The target is a MaoC-like domain-containing protein. Its site lies mostly on β-strands and adjoining loops, where hydrophobic side chains sit among charged ones.

Target sequence: MNNENRIASDIGYSDIKVGAVYSFEKEFSQKDVMDFAKLTGDFSPLHVDEEFGKKSRFKRNVIHGMLAASLFSTLVGMYCPGKKCIYLSQTLKFRKPIFPGDRLLVKGTVISKSESIRVVTIKTEILVKDIVVTEGEAKAMVTEDE

Starting antibody Fv: VH: QVQLQESGPGLVKPSETLSLTCTVSGFSIKDDLWHWVRQAPGKGLEWLGVINDKGETNYNTPFTSRLTISVDTSKNQFSLKLSSVTAADTAVYYCARKTSYYLTHWGQGTLVTVSS VL: EIVLTQSPDFQSVTPKEKVTITCRASQSVSALLHWYQQKPDQSPKLLIKHISTPASGIPSRFSGSGSGTDFTLTINSLEAEDAATYYCQQDYGAHITFGQGTKLEIK

A model of the two together, with the target as the first chain:
């Protein structure tokens, strides 16, 4: 489900279940890439210079790996755990390039919970045409009573 | 080659506990999520629950009071107990491995009949 | 709980015909909708993942489509070995659910 209303989920720690999966789809345009470059200062030519992209091994511009990975913040902050969380850590591996116009499937799977510190561990992945292109683990603390 | 095999009694009396074990070979149980699914004769598939290697579980709502799933990582096994069974619990029981996305490997299934 | 309702429950079909099976979800499941094939006395087999992507080794006559709450499995030019029961399955949120199944038989 695309979270069109911008309303974060309100899941208590005890309601977060091992094996639960959340997902949404996203597509970035070249304009989005330029906006991210402007926001962050990352104007590396591979992302923003059309001629440099054409001459590269990819034959076109590639979106920033960190732009794609920023979607894990959406997953954690809007889907699970949602509004009652402190995002503690995120590991990342960039497996394959992502191009403007690619349809991204962003998935998070709750793989474990630590009761003593109220932390959930979420396997986070981005797929393009069913191939994992970016992956990692998120850890988030759930801050409110369930 | 990952293989899953269910084992346990094929006949259980009403009000007693159904108990099954899934033995996993060709892969360590430590890295994935392990599921039980059942299918009553002539009926569809019904998901029962899931366990990780730390013993953390998530049960389908109708079964929360009767179902216990457990794991023994040293034997590379996970198990199912369903208490207070009735004839409605007669089914083929499958264990299954779920990777990140979908149920990829299924056991052959074992029929458990609940009958006096 | 997310309920998946398939249609039809049963269909008797002639080889080489096109078959369409629908699955309606009680709420959006994102792209987390998959199709399984179960032949008599066998375990279910993954057929289509994430709405439209065939699993490895699946013949090209099988395709999936849909979005939101409405999904379709299509078999173009049915073959005799396609006689089976077909299930949609979702895994959005805490619990997995299956559709009730659609049984296809060959005339």
């Amino acid at each position: 489900m695309n979270n069109e209303n911008r309303i974060a989920s309100d899941i208590g720690y005890s309601d977060i279940k091992v094996g639960a999966v959340y997902s949404f789809e996203k597509e970035f345009s070249q304009k989005d890439v330029m906006d991210f470059a402007k926001l962050t200062g990352d104007f590396s030519p591979l992302h923003v210079d059309e001629e440099f992209g054409k001459k590269s091994r990819f034959k076109r511009n590639v979106i920033h790996g960190m732009l794609a990975a920023s979607l894990f913040s959406t997953l954690v902050g809007m889907y699970c755990p949602g509004k009652k969380c402190i995002y503690l850590s995120q590991t990342l591996k960039f497996r394959k390039p992502i191009f403007p116009g690619d349809r991204l499937l962003v998935k998070g799977t709750v793989i474990s919970k630590s009761e003593s510190i109220r932390v959930v561990t979420i396997k986070t992945e981005i797929l393009v045409k069913d191939i994992v292109v970016t992956e990692g683990e998120a850890k988030a603390m759930v801050t409110e009573d369930e | 080659q990952v293989q899953l095999q269910e084992s346990g009694p094929g006949l259980v009396k009403p009000s007693e506990t159904l108990s099954l074990t899934c033995t996993v070979s060709g892969f360590s149980i430590k890295d994935d999520l392990w599921h039980w699914v059942r299918q009553a004769p002539g009926k569809g598939l019904e998901w029962l629950g899931v366990i990780n290697d730390k013993g953390e579980t998530n049960y389908n709502t109708p079964f929360t009071s009767r179902l216990t799933i457990s794991v023994d990582t040293s034997k590379n096994q996970f198990s199912l107990k369903l208490s207070s069974v009735t004839a409605a619990d007669t089914a083929v029981y499958y264990c299954a491995r779920k990777t990140s996305y979908y149920l990829t490997h299924w056991g052959q299934g074992t029929l458990v009949t609940v009958s006096s | 709980e997310i309920v998946l309702t398939q249609s039809p429950d049963f269909q008797s079909v002639t080889p080489k015909e096109k078959v369409t099976i629908t699955c309606r979800a009680s709420q959006s499941v994102s792209a987390l909708l998959h199709w399984y094939q179960q032949k008599p006395d066998q375990s279910p087999k993954l057929l289509i993942k994430h709405i439209s992507t065939p699993a490895s080794g699946i013949p090209s006559r099988f395709s999936g489509s849909g979005s939101g709450t409405d999904f379709t499995l299509t078999i173009n030019s049915l073959e005799a070995e396609d006689a089976a029961t077909y299930y949609c399955q979702q895994d959005y949120g805490a619990h997995i659910t299956f559709g009730q199944g659609t049984k296809l038989e060959i005339k």

Every structure and binding outcome described here came from computational prediction, not measurement. Antibody residues are marked heavy or light and numbered sequentially along each chain. Each design was made from, and compared with, the best one so far, called the parent.

The first design carried heavy Ser100→Thr in CDR-H3. The serine hydrogen-bonded to target Lys123 and Glu125 and, through its backbone, to Lys107. Predicted binding was essentially unchanged, and the parent stayed. Threonine kept the Lys107 and Glu125 bonds and rested against Lys123, suggesting that either small hydroxyl side chain served.

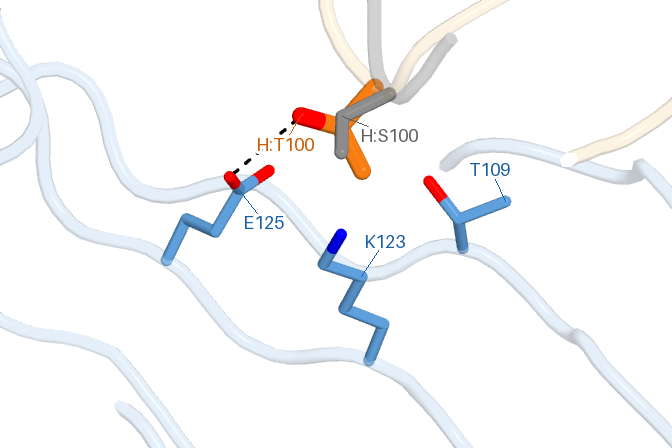
Heavy Ser100→Thr, with the old side chain gray, the new one orange, and target Thr109, Lys123 and Glu125 blue. The close-ups each come from a single predicted structure, whose polar contacts are dashed; a bond that most other predictions lack is treated as absent in the text.

Next came heavy Tyr101→Gly/light Lys49→Arg. The CDR-H3 tyrosine lay against target Lys107 and Leu127 and hydrogen-bonded to Glu125, while the framework lysine formed a salt bridge with target Asp130. The pair was predicted to improve binding and became the parent. Arginine preserved the bridge, whereas glycine only grazed Lys107. These contacts do not explain the gain, and neither mutation was tested alone.

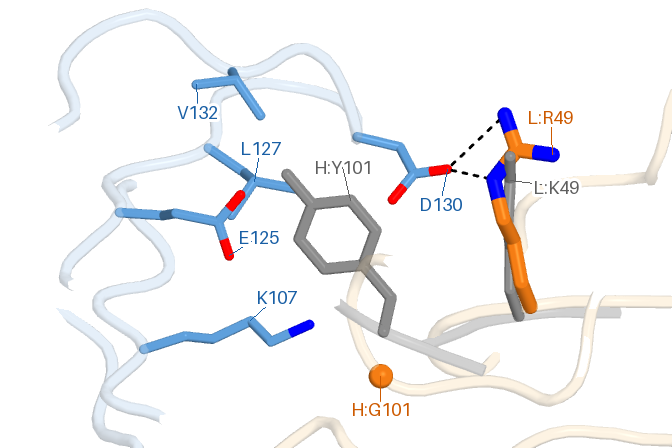
Heavy Tyr101→Gly/light Lys49→Arg near target Lys107, Glu125, Leu127 and Asp130.

Heavy Lys98→Tyr/Gly101→Phe put aromatic rings into CDR-H3, where the lysine had brushed target Gly19 and Val21, and the glycine target Lys107. Modelled binding was severely impaired. No reliable pose emerged, though two added rings may have crowded the loop.

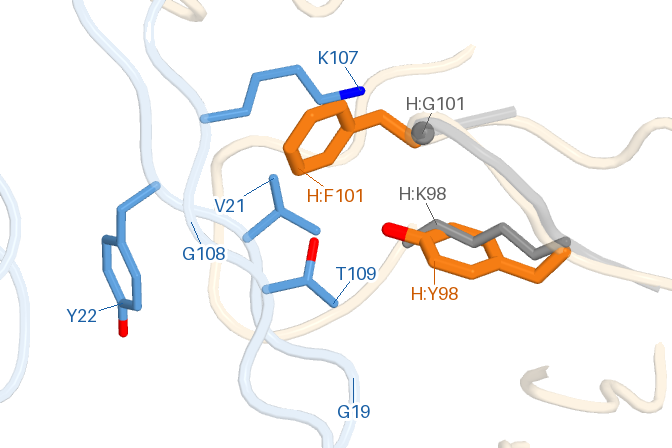
Heavy Lys98→Tyr/Gly101→Phe overlaid on the parent's pose, with target Gly19, Val21 and Lys107.

In heavy Leu33→Asp/light Arg49→Asn, the CDR-H1 leucine had skimmed target Val18, Gly19, Thr109 and Val110, and the arginine had paired with target Asp130. This design was predicted to impair binding greatly, and its placement was uncertain. Putting a charge beside a largely nonpolar patch and removing a salt bridge could both have been costly.

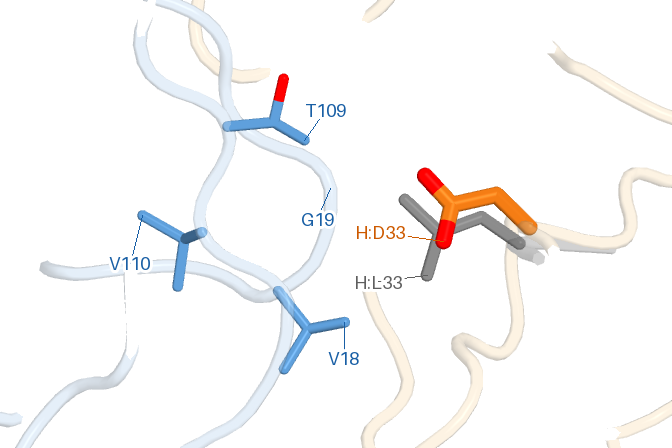
Heavy Leu33→Asp on the parent's pose, with target Val18, Gly19, Thr109 and Val110.

Heavy Ser100→Asn/light Tyr92→Lys replaced the serine bonded through its backbone to target Lys107 and a CDR-L3 tyrosine lying against target Tyr22 and Ser23. Predicted binding fell sharply, leaving no dependable structure. A flexible, charged lysine may be a poor substitute for a flat ring, but the asparagine could also have contributed.

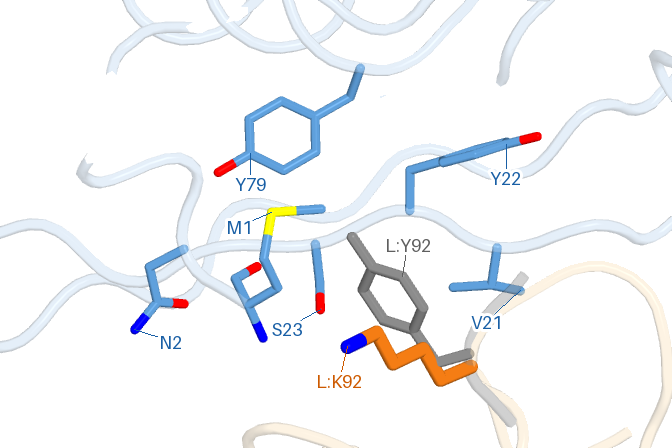
Light Tyr92→Lys near target Tyr22, Ser23 and Tyr79.

Light Tyr92→Val/Gly93→Asp changed that tyrosine and its neighbour, which shared a backbone-to-backbone hydrogen bond with target Val21. The prediction was a large impairment of binding. The new contacts could not be established, but both the ring's packing and the backbone pairing were plausibly at risk.

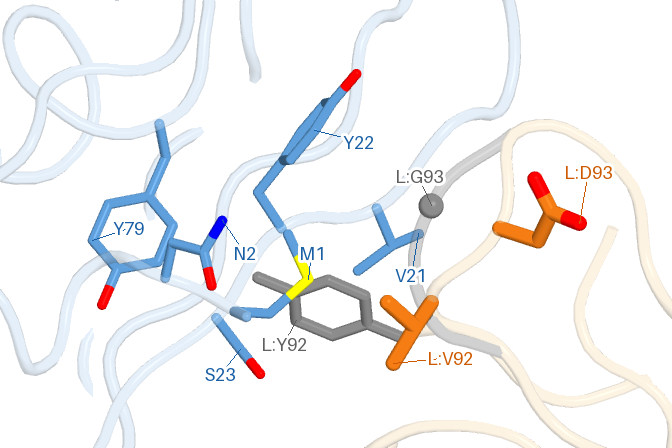
Light Tyr92→Val/Gly93→Asp beside target Val21, Tyr22 and Ser23.

Light Gly93→Val altered only the glycine paired with target Val21. This single mutation was predicted to impair binding severely, with no trustworthy pose. Glycine permits close approaches and backbone angles that other residues resist, and the pairing probably required one or both.

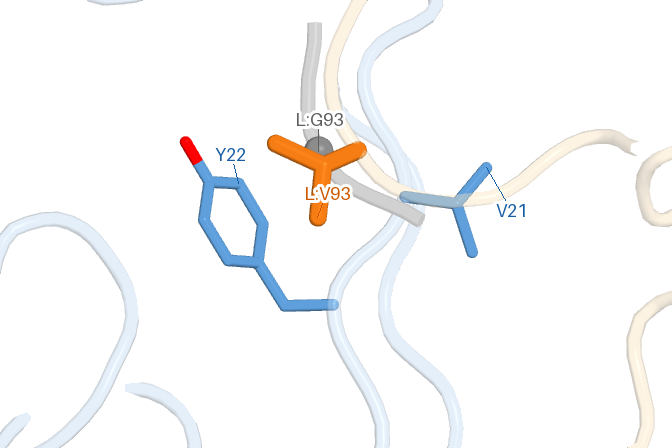
Light Gly93→Val beside target Val21 and Tyr22.

Heavy Glu56→Arg/light Ser30→Arg introduced two arginines. The CDR-H2 glutamate had contacted target Ser112 and Lys113, hydrogen-bonding to the latter's backbone, and the CDR-L1 serine had bonded to target Ser23. Computed binding was greatly impaired, and the complex could not be modelled with confidence. Bulk, or positive charge near a lysine-rich surface, may have been responsible.

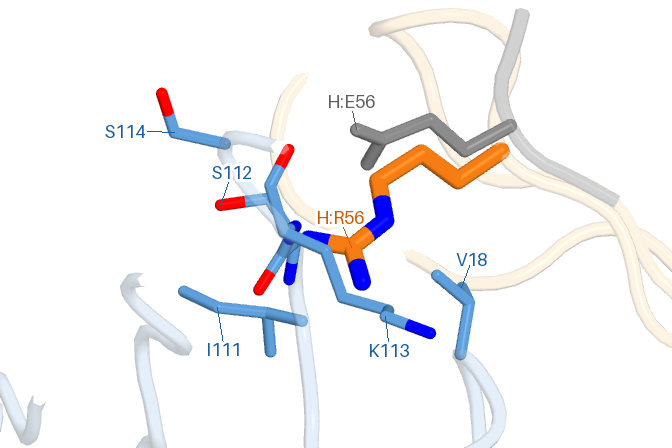
Heavy Glu56→Arg on the parent's pose, with target Val18, Ser112 and Lys113.

Heavy Thr99→Ser/light Ser30→Gly trimmed a CDR-H3 threonine with no consistent target contact and the serine bonded to target Ser23. Predicted binding held about level, so the parent was retained. Neither new residue engaged the target steadily, which suggests that the Ser23 bond was dispensable.

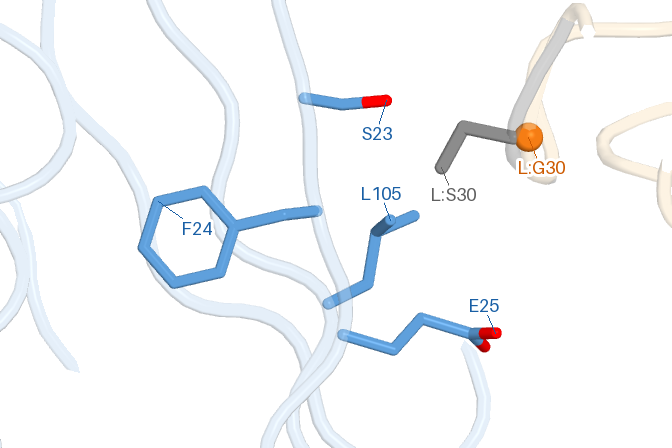
Light Ser30→Gly near target Ser23, Glu25 and Leu105.

Light Tyr92→Gln/Gly93→Leu returned to the ring against target Tyr22 and the glycine paired with target Val21. Binding was predicted to suffer badly. Although no credible pose was available, the result fitted a need for glycine at light position 93.

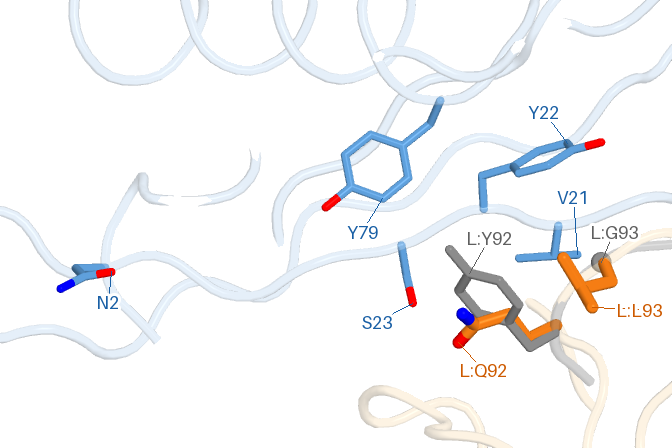
Light Tyr92→Gln/Gly93→Leu near target Val21, Tyr22 and Ser23.

Heavy Glu56→Thr/light Arg49→His exchanged the residues that held the target's Lys113 backbone and Asp130 carboxylate. Together they were predicted to impair binding. Threonine touched target Val18 instead, and histidine met Asp130 without a salt bridge. Light Thr53 gained a hydrogen bond to Asp130, while light His50 lost contact with target Leu105. The shorter side chains apparently could not reproduce the original polar links.

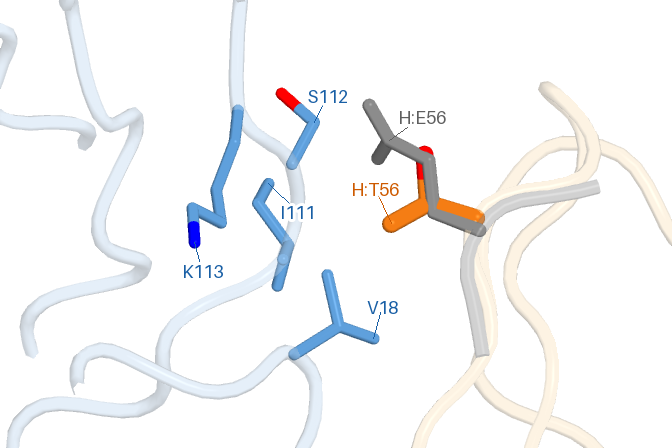
Heavy Glu56→Thr with target Val18, Ser112 and Lys113.

Light Ser30→Ile/Thr53→Glu replaced the partner of target Ser23 and a CDR-L2 threonine resting on target Asp130. Modelled binding was impaired. Isoleucine reached target Met1 and Glu25, and light Leu32 lost its contact with target Val21. The new glutamate sat against Asp130, where like charges probably repelled.

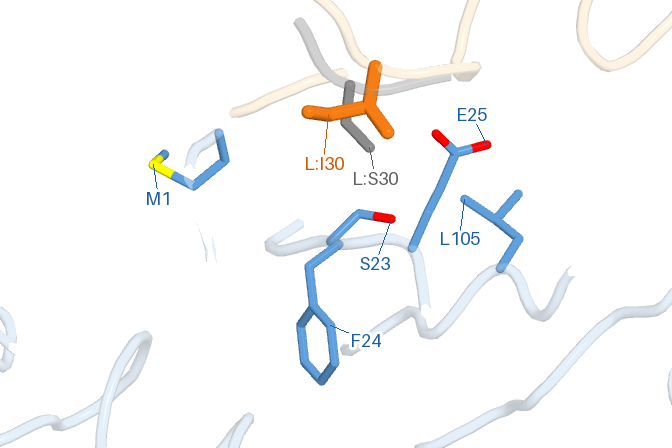
Light Ser30→Ile with target Met1, Ser23 and Glu25.

In light Tyr92→Asn/Ala94→Thr, the tyrosine had leaned on target Tyr22 and Ser23, and the alanine on target Lys17. A steep loss of binding was predicted, without a settled pose. Every design lacking this tyrosine had fared poorly, although each carried a second mutation.

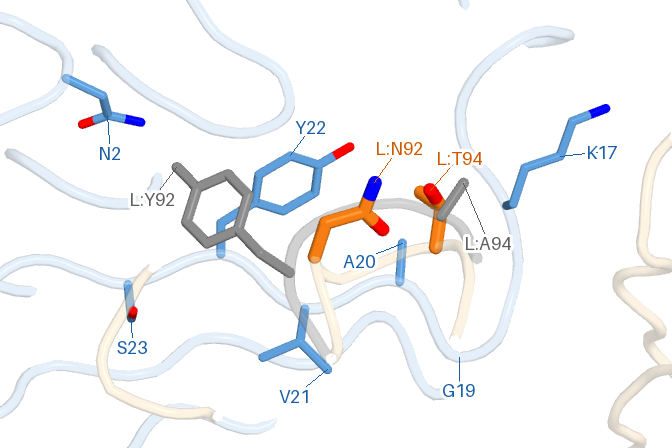
Light Tyr92→Asn/Ala94→Thr on the parent's pose, with target Lys17, Tyr22 and Ser23.

Heavy Asn58→Met/Ser100→Thr changed a CDR-H2 asparagine that touched target Lys17 and hydrogen-bonded to the Val18 backbone, along with the serine bonded to target Lys107. The combination was predicted to impair binding greatly, and its contacts were unresolved. Since threonine had been tolerated earlier, loss of the asparagine's amide was the likelier cause.

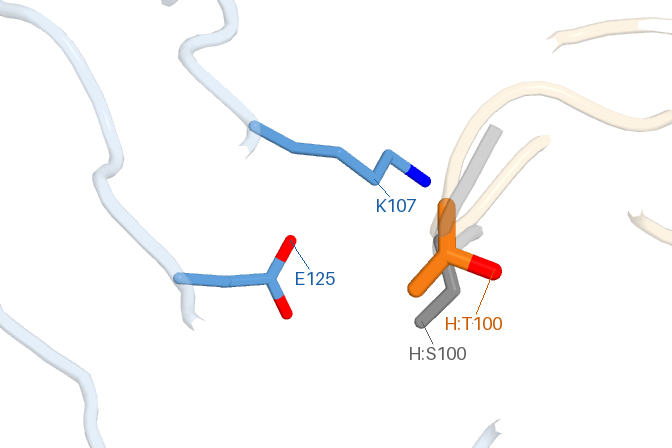
Heavy Ser100→Thr on the parent's pose, with target Lys107 and Glu125.

Heavy Ser100→Thr/light Thr53→Tyr combined the same change beside target Lys107 with replacement of the threonine on target Asp130. This design was predicted to improve binding greatly and became the parent. Heavy Thr100 kept the backbone bond, while the tyrosine spanned target Lys129 and Asp130. An aromatic ring can lie along a lysine's aliphatic stem, so the tyrosine plausibly helped, though it was never tested alone.

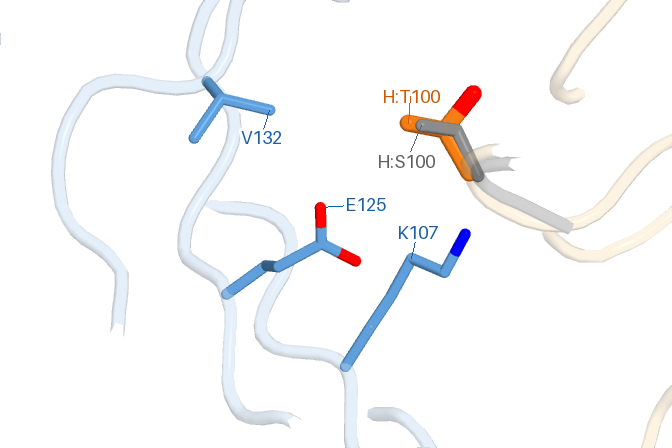
Heavy Ser100→Thr with target Lys107, Glu125 and Val132.

Heavy Tyr102→Gly removed a CDR-H3 ring that had no lasting contact with the target. Predicted binding improved, and the mutation was carried forward. Glycine made no steady contact either, but heavy Thr100 gained a hydrogen bond to target Glu125 and packing against Leu127. Removing the ring may have let the loop settle more closely.

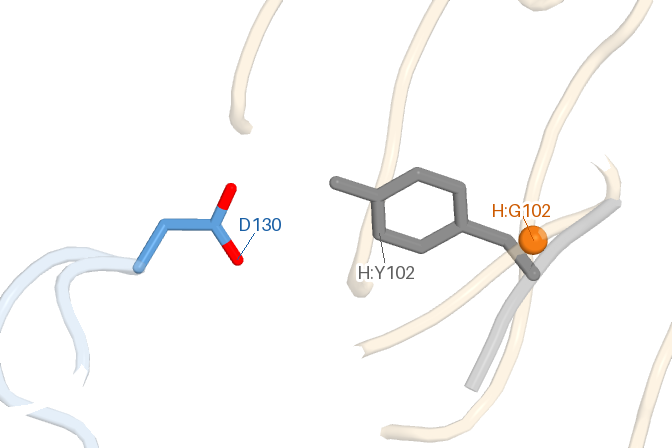
Heavy Tyr102→Gly with target Asp130.

Heavy Leu33→Phe/light Tyr53→His enlarged the leucine that skimmed the patch around target Val18 and Thr109, and replaced the ring on target Lys129 and Asp130. The mutations were predicted to impair binding. Phenylalanine pressed against target Val18, Gly19, Thr109 and Ile111, and histidine kept the tyrosine's partners. However, heavy Glu56 traded packing on target Lys113 for Val18, and heavy Thr100 lost its bond to target Glu125. Extra contact in one place may have disturbed the fit elsewhere.

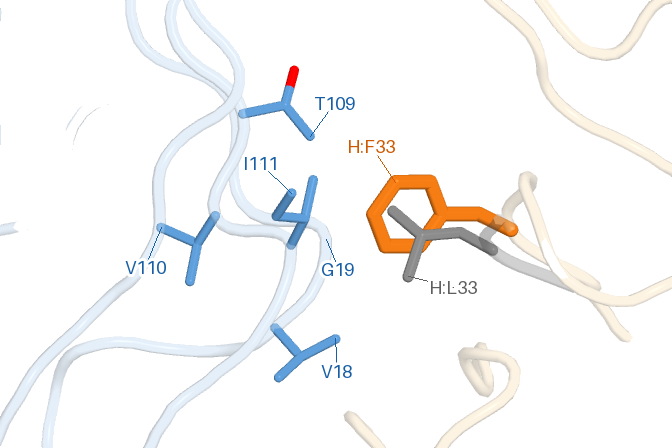
Heavy Leu33→Phe with target Val18, Gly19, Thr109 and Ile111.

The best design overall carried heavy Ser100→Thr/Tyr101→Gly/Tyr102→Gly and light Lys49→Arg/Thr53→Tyr. It was predicted to improve binding greatly over the start, with a confidently modelled interface.

Its sequence: VH: QVQLQESGPGLVKPSETLSLTCTVSGFSIKDDLWHWVRQAPGKGLEWLGVINDKGETNYNTPFTSRLTISVDTSKNQFSLKLSSVTAADTAVYYCARKTTGGLTHWGQGTLVTVSS VL: EIVLTQSPDFQSVTPKEKVTITCRASQSVSALLHWYQQKPDQSPKLLIRHISYPASGIPSRFSGSGSGTDFTLTINSLEAEDAATYYCQQDYGAHITFGQGTKLEIK

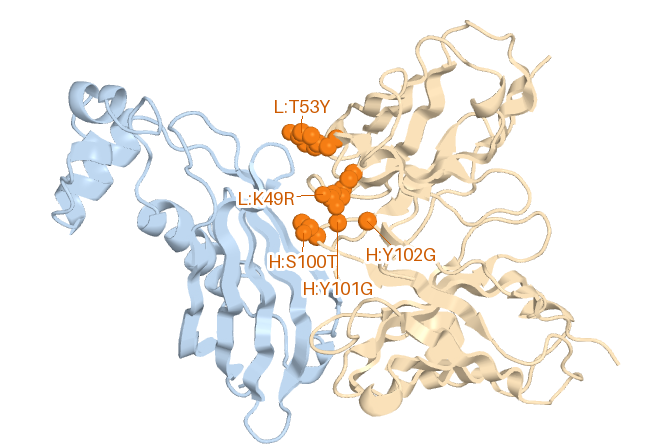
The final complex, with the target pale blue, the antibody pale orange and side chains that differ from the start as orange spheres.

For this target, the predictions favor a binder that holds the exposed backbone: light Gly93 against target Val21, and the polar side chains of heavy Asn52, Glu56 and Asn58 against target Ile111, Lys113 and Val18, respectively. Around target Asp130, they favor a positive charge at light position 49, hydrogen bonding from light His50 and a tyrosine at light position 53. Light Leu32 and Tyr92 supply packing along target Val21 to Ser23. In CDR-H3, a small hydroxyl residue at heavy position 100 followed by two glycines fared best.

The clearest thing to avoid is a bulky replacement for light Gly93. On the weaker evidence of paired mutations, the predictions also disfavor losing light Tyr92, the CDR-H2 hydrogen bonds or the salt bridge, placing an acid beside target Asp130, adding rings to CDR-H3, and putting charge or extra bulk at heavy position 33.